# Substitutions in a nanobody directed at a bacterial ketoacyl reductase

The target was the 3-oxoacyl-[acyl-carrier-protein] reductase of Maritalea myrionectae, a member of an enzyme family involved in fatty acid synthesis. The site was a largely helical surface combining small aliphatic residues with polar and charged ones, and the binder was a nanobody of 115 residues.

Target sequence: MTANKPAKGALVVGATGGMGQAIALALAERHYQLVLVGRDGKALADLADRCAAVGGTAFTAAIDISDTSSLPDKIEAEIAKLDQLELMVHCAGTYAGGTADEADLAAWDHALDTNFRAFVHISRTALPAINKSGHGAVICIGSLGYAGPAIQVASKQALAGYCERLFEDVREYGTKVCLIRPGFVNTKFVNSARLDRTKMVQPDDIARTMFYVLDMPQTSCPSEIKLRPQFTPYKKS

Starting nanobody: QVQLQESGGGLVQPGGSLRLSCAASGSVSSIRAMGWYRQPPGKQREWVATILRGGDTRYADSVKGRFAISRDNAKNTVYLQMNDLKPEDTAVYYCNAMLIYSNSWGQGTQVTVSS

Predicted starting complex, target first:
């Protein structure tokens, strides 16, 4: 690191989630200046301290991204703290259960807002700065399958379609766009008696996949990566 | 869970040296980084040094050139060699093991630098 070069800046949305914390720490180890977005201010502060200890600098933003009415203004104020912004990682998400004929619509609206609409607003706000670097990136964490509640599946497919078109909109700036689609990931929020946590995708595997994309030369952009457990995580009964 | 056991604190004159040790046990393969923090009398805990899994080291500006962190992987032990100690280095020193979602802390060891 040199005293005269602006620090690499990254926006991490969903930073206190299972994958988000691994991503934030991995970026901090590479001396990124970070904006960490999540809802839990204490968890954000703890994460920021850990990022600093491993070589990063972190700003925290306690923001509810499901409330999009002022989301662009809040994000703009936070990314302005960075020397420059060249990376956005979106790993926020929430689960809403139920069947389409019996859904709690407030919960389903919240899931759509969190899982998809927030990404649209945040990326729109961040992209002008990301594009300026000439080598920026948007990394979006989706999911593998078409299984689960309709709103979950729909929001993940919306992300996939959006990222496909988003790349076309920004590729001429040198901005990479990659959708990473993991299977079961071993996060602190997983609570399944039927799954062997040691056989799931690990959060650090996601961070390693992100750096594979970021370190790719400017002639190529891995645009979609499926990342599955090597062995089935289902326990034998 | 990771358990940490510190040792090596004590009373030393200004300009002297001490070596702190921190032995880790339990789920040690989960550790991303180990390090040392200190809490001076009447002040908040502050970061001192970190050693990453890959071996890279980092130091607070106040201790650079005087302190050295190292690791013995066979013993799962991290050391802090403290040289040229100053009265302002007086603190309780805590070993830290960083996991993805949490920190583990030792019980602390007192270092007193006094003439």
């Amino acid at each position: 690191m040199t005293a005269n070069k602006p620090a690499k800046g990254a926006l991490v949305v969903g930073a206190t989630g299972g994958m988000g914390q691994a991503i934030a720490l991995a970026l901090a180890e590479r001396h990124y200046q970070l904006v960490l977005v999540g809802r839990d201010g204490k968890a954000l502060a703890d994460l920021a301290d850990r990022c600093a200890a491993v070589g990063g600098t972190a700003f925290t933003a306690a923001i509810d991204i499901s409330d999009t009415s002022s989301l662009p203004d809040k994000i703009e104020a936070e990314i302005a703290k960075l020397d420059q912004l060249e990376l956005m990682v979106h790993c926020a998400g929430t689960y809403a259960g139920g069947t389409a004929d019996e859904a709690d619509l407030a919960a389903w609206d919240h899931a759509l807002d969190t899982n998809f609409r927030a990404f649209v607003h945040i990326s729109r706000t961040a992209l002008p700065a990301i594009n300026k670097s000439g080598h920026g990136a948007v990394i979006c964490i989706g999911s593998l399958g078409y299984a689960g509640p309709a709103i979950q599946v729909a929001s993940k497919q919306a992300l996939a379609g959006y990222c496909e078109r988003l790349f076309e909109d920004v590729r001429e700036y040198g901005t990479k766009v990659c959708l990473i689609r993991p299977g079961f990931v071993n996060t602190k929020f997983v609570n399944s008696a039927r799954l062997d946590r040691t056989k799931m995708v690990q959060p650090d595997d996601i961070a390693r996949t992100m750096f594979y994309v970021l370190d790719m030369p400017q002639t190529s952009c891995p645009s979609e990566i499926k990342l599955r457990p090597q062995f089935t995580p289902y326990k034998k009964s | 869970q990771v358990q940490l056991q510190e040792s090596g604190g004590g009373l030393v004159q200004p300009g002297g040296s001490l070596r702190l040790s921190c032995a880790a046990s339990g789920s040690v393969s989960s550790i991303r980084a180990m390090g040392w923090y200190r809490q001076p009398p009447g002040k908040q805990r502050e970061w001192v040094a970190t050693i990453l899994r890959g071996g890279d080291t980092r130091y607070a500006d106040s201790v650079k050139g005087r302190f050295a962190i190292s690791r013995d992987n066979a013993k799962n032990t991290v050391y802090l060699q403290m040289n040229d100690l100053k009265p302002e280095d007086t603190a309780v020193y805590y070993c830290n093991a960083m996991l993805i979602y949490s920190n583990s802390w030792g019980q602390g060891t007192q270092v007193t630098v006094s003439s």

Numbering ran sequentially along each chain, without an antibody scheme. The site centred on target G18 to E29 and R50 to V54. All structures and binding outcomes came from prediction, and none was measured. Each round was built on, and compared with, the best design so far, termed the reference.

## Round 1: Y101Q

Binder Y101, in CDR3, lay against target G18, Q21, T187 and K188 and hydrogen-bonded to the G18 backbone. Following Y101Q, the nanobody was predicted to bind about as strongly as before, and the reference stood. Glutamine lost the hydrogen bond and the T187 contact, while binder L52 reached target E29. The aromatic ring therefore seemed dispensable.

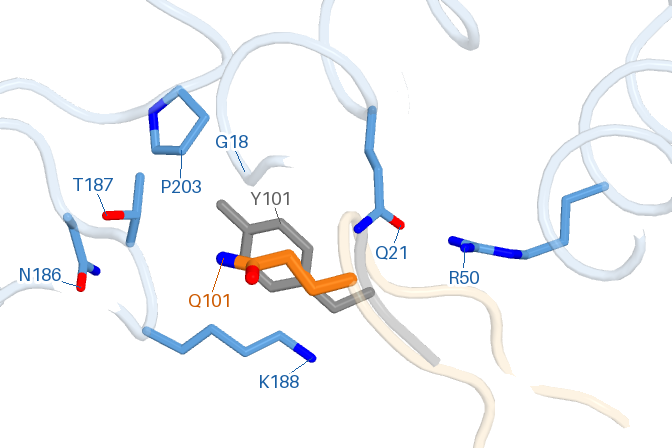
Y101Q near target G18, Q21 and K188, with the old side chain gray, the new one orange and target residues blue. The close-ups each come from a single predicted structure, whose polar contacts are dashed; some don't hold up in repeat predictions, and the text doesn't count them.

## Round 2: R32Y

In CDR1, binder R32 rested on target L25 and formed salt bridges with E29 and D204. Carrying R32Y, the nanobody was predicted to be a far stronger binder, and it became the reference. Tyrosine stayed against L25 and hydrogen-bonded to its backbone and to E29. Binder L52 also met target E29, and binder R58 exchanged contact with target G55 for a hydrogen bond to the V54 backbone. A ring bearing a hydroxyl probably suited this partly nonpolar patch better than a flexible cation did.

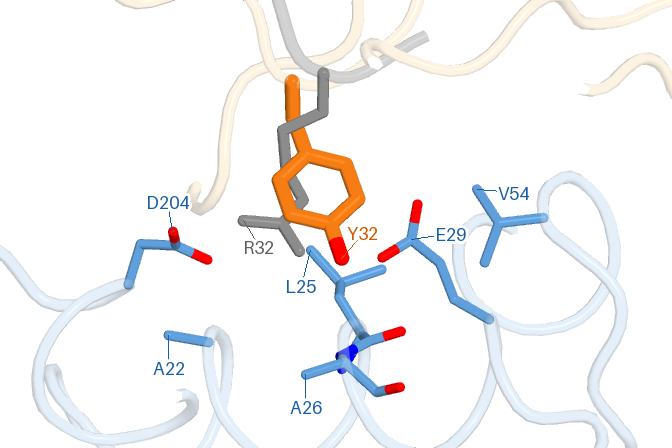
R32Y beside target L25, E29 and D204.

## Round 3: S102D and N103S

In CDR3, binder S102 only grazed target R50, whereas binder N103 leaned against it. S102D with N103S left the modelled hold on the target tighter, and both were carried forward. Neither new side chain made much contact with R50, but the backbone of binder Y101 gained a hydrogen bond to it. Aspartate may have complemented the arginine's charge, or serine may have let the loop settle; their contributions were not separated.

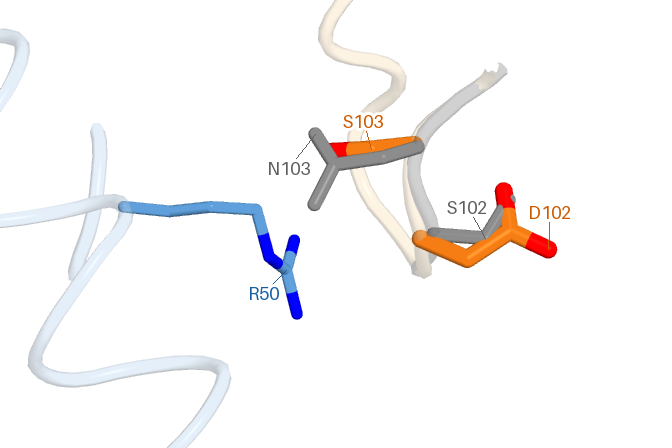
S102D and N103S near target R50.

## Round 4: L52Y and I100Q

Binder L52, in CDR2, touched target E29 and V54. Binder I100, in CDR3, sat against target Q21 and A22, with its backbone hydrogen-bonded to R50. For L52Y with I100Q, the predicted outcome was a large loss of affinity, and the pair was discarded. No reliable binding geometry emerged. Added bulk at position 52 or added polarity at position 100 could have been responsible.

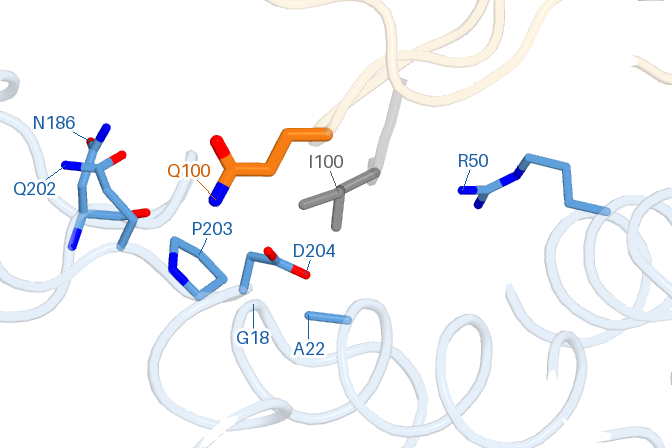
I100Q, laid onto the earlier design's pose, near target A22, R50 and P203.

## Round 5: M98F

Binder M98, in CDR3, lay against target R50 and V54. The finding for M98F was that computed binding deteriorated sharply, so methionine stayed. The variant could not be placed with confidence. A rigid ring plausibly failed to fit a space that had accommodated a slender, flexible chain.

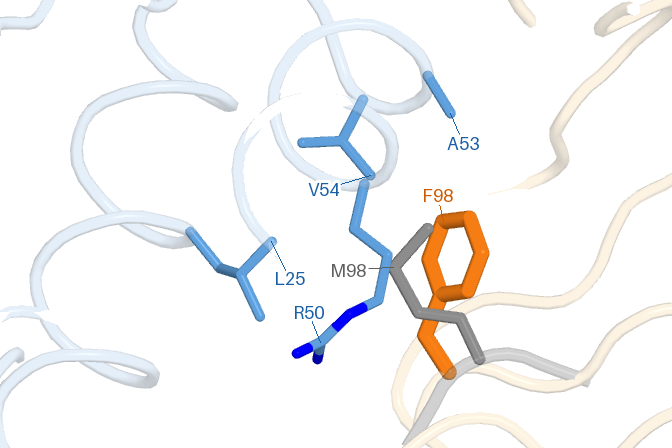
M98F among target L25, R50, A53 and V54.

## Round 6: Y32R and M98L

Binder Y32 contacted target L25 and E29, hydrogen-bonding to the latter, while binder M98 adjoined target R50 and V54. Following Y32R and M98L, the nanobody was expected to bind more weakly, and neither was kept. Arginine restored the salt bridges with target E29 and D204, and leucine touched target L25 in place of V54. The result agreed with the earlier preference for tyrosine, although leucine may have shared the cost.

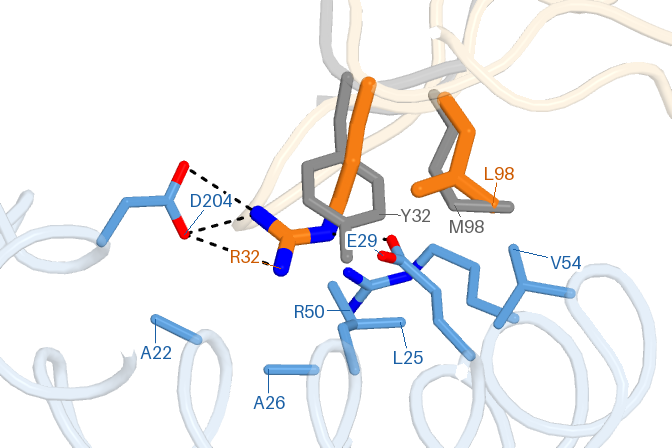
Y32R and M98L with target L25, E29, R50, V54 and D204.

## Round 7: L52P and I100E

Binder L52 covered target E29 and V54, and binder I100 met target Q21, A22 and, through its backbone, R50. Carrying L52P and I100E, the design was predicted to be a far weaker binder than the reference, which was retained. Its position on the target was unresolved. Proline might have distorted CDR2, and glutamate might have been costly to bury beside A22, but neither explanation was tested alone.

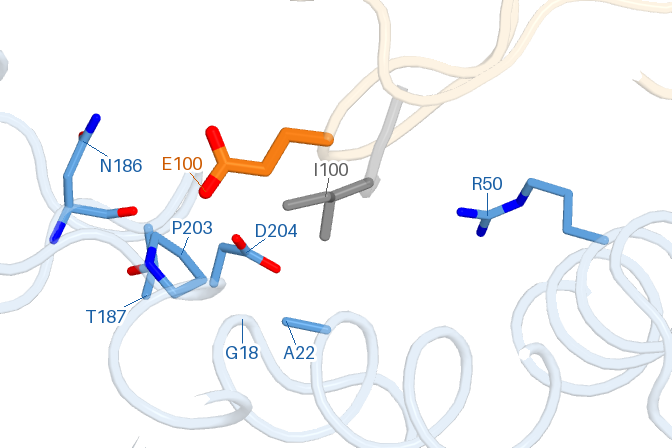
I100E, superposed on the earlier design's pose, near target A22, R50 and D204.

## Round 8: R58K and Y101P

Binder R58, in CDR2, hydrogen-bonded to the backbones of target E29 and V54 and lay along H31 and V54. Binder Y101 touched target G18, Q21, T187 and K188, with hydrogen bonds to R50 and the N186 backbone. R58K with Y101P left the modelled hold much looser, and both were dropped.

Lysine kept only nonpolar contact with V54, and proline only the backbone bond to R50. Binder I100 lost target Q21 and its own bond to R50, while it and binder M98 gained contact with target L25. Lysine probably could not reproduce the hydrogen bonding of the guanidinium group, and proline may have reshaped CDR3.

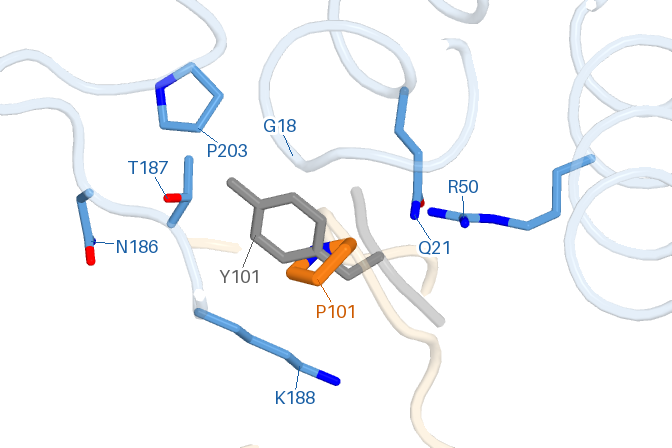
Y101P near target G18, Q21, R50 and N186.

## Round 9: Y101T

Binder Y101 still spanned target G18, Q21 and N186 to K188, its backbone bonded to R50. For Y101T, the predicted outcome was a gain of affinity, and this variant became the reference. Threonine retained contact only with Q21, so the contacts did not explain the gain. Since glutamine had been neutral, a compact, branched side chain may have favoured a suitable loop conformation.

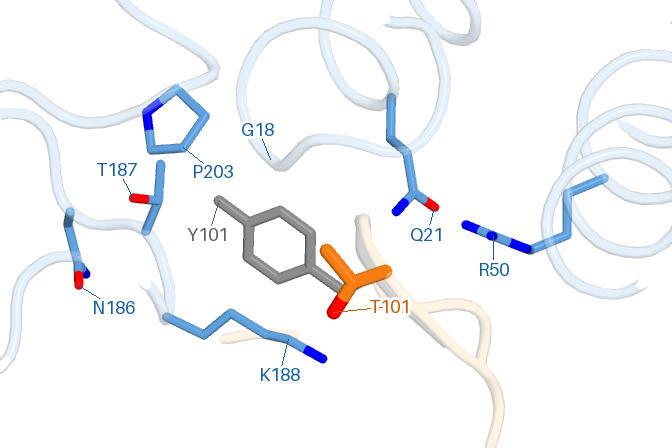
Y101T near target Q21, T187 and K188.

## Round 10: M98L

Binder M98 bridged target R50 and V54. The finding for M98L alone was that predicted binding deteriorated, and the reference was unchanged. Leucine kept R50 but again traded V54 for target L25, and binder Y32 no longer lay against target E29. As with phenylalanine, hydrophobicity appeared insufficient without the unbranched shape of methionine.

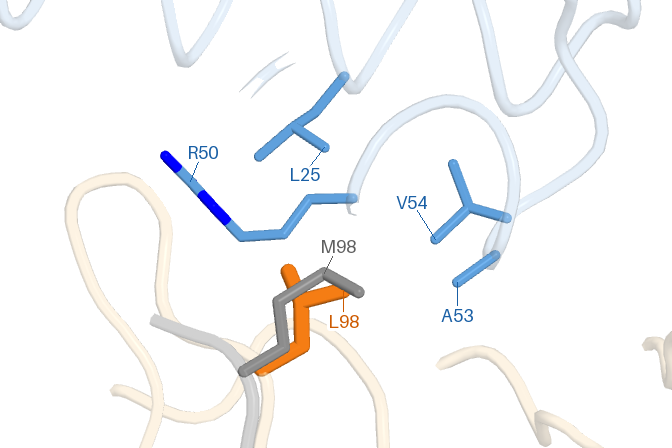
M98L among target L25, R50 and V54.

## Round 11: R58H and D102Y

Binder R58 engaged target E29, H31 and V54, whereas binder D102 scarcely reached target R50. Following R58H and D102Y, the nanobody was computed to bind far more weakly, and the pair was rejected. Histidine preserved the interactions with V54 but lost E29 and H31, and tyrosine remained at the margin of R50. The shorter reach at position 58, the loss of negative charge at position 102, or both could have accounted for this.

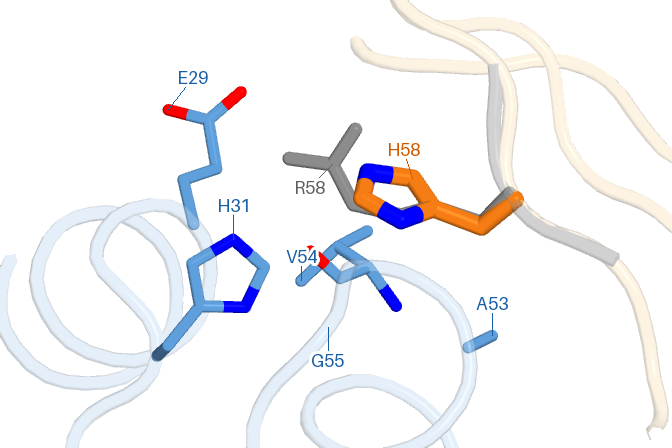
R58H beside target E29, H31 and V54.

## Round 12: I100G

The side chain of binder I100 nestled against target Q21 and A22. Carrying I100G, the design was predicted to be a much weaker binder, so isoleucine was retained. No dependable complex was obtained. Glycine presumably removed nonpolar contact and loosened the backbone that had bonded to target R50.

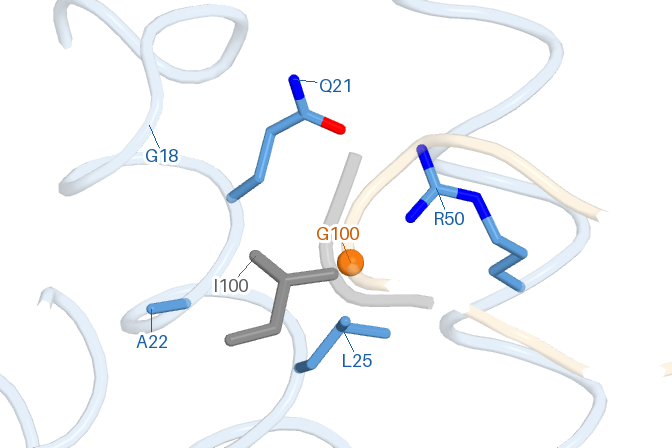
I100G, placed on the earlier design's pose, near target Q21, A22 and R50.

## Round 13: T50A and I100L

Binder T50, in CDR2, hydrogen-bonded to the backbone of target A53, while binder I100 adjoined target Q21 and A22. T50A with I100L left the expected hold far looser, and neither was adopted. The binding arrangement became uncertain. Alanine lacked the bonding hydroxyl and leucine moved the branch point of the side chain, either of which might have mattered.

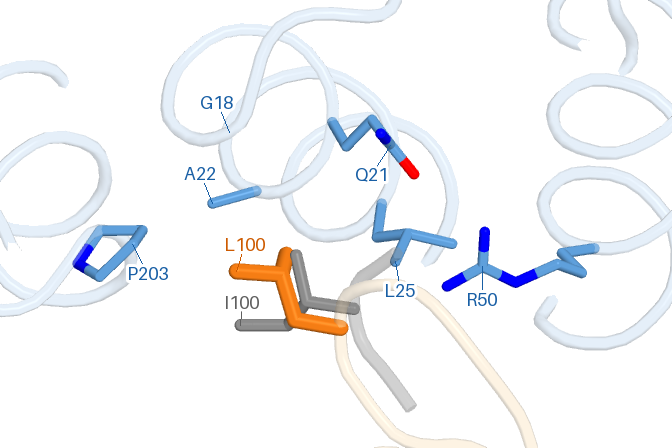
I100L near target Q21, A22 and L25.

## Round 14: M98Y

Binder M98 occupied the space beside target R50 and V54. For M98Y, the predicted outcome was a large loss of affinity, and methionine again remained. As with phenylalanine, no trustworthy placement resulted, supporting the inference that an aromatic ring was too bulky here.

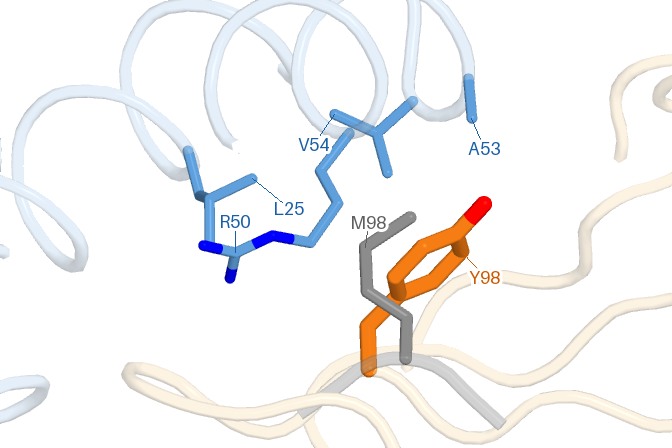
M98Y among target L25, R50, A53 and V54.

## Round 15: T50V

Binder T50 was hydrogen-bonded to the target A53 backbone. The finding for T50V was that modelled binding deteriorated greatly, and the substitution was set aside. Valine only brushed A53. Binder R58 left target E29 and H31 to bond with the backbones of target A52 and A53, while binder Y32 lost its packing against target E29 and bonded to the L25 backbone. Because valine resembles threonine in shape, the missing hydroxyl was the likely cause.

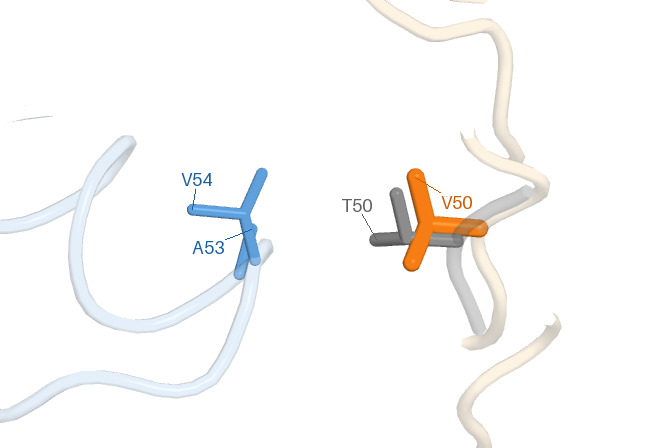
T50V beside target A53 and V54.

## The design carrying R32Y, Y101T, S102D and N103S

The best design was the reference established in round 9. It was predicted to bind far more strongly than the starting nanobody, and its interface was modelled with confidence.

Final sequence: QVQLQESGGGLVQPGGSLRLSCAASGSVSSIYAMGWYRQPPGKQREWVATILRGGDTRYADSVKGRFAISRDNAKNTVYLQMNDLKPEDTAVYYCNAMLITDSSWGQGTQVTVSS

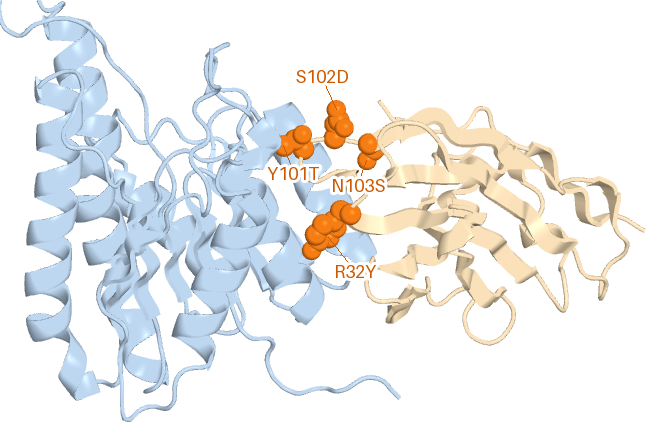
The final complex, with the target pale blue, the binder pale orange and side chains that differ from the start as orange spheres.

The predictions favoured tyrosine over arginine at binder position 32, against target L25 and E29. Along the target helix bearing R50, A53 and V54, they favoured a hydroxyl at binder position 50 and flexible methionine at 98, accompanied by binder W47 and the L99 backbone, which were never varied. Isoleucine suited binder position 100, against target Q21 and A22, followed by compact threonine at 101 and the D102 and S103 pair. Binder L52 and R58 also seemed worth preserving, although they were changed only alongside other residues.

The clearest choices to avoid, on predicted affinity, were aromatic rings at binder position 98, glycine at 100 and valine at 50, with leucine at 98 carrying a smaller penalty.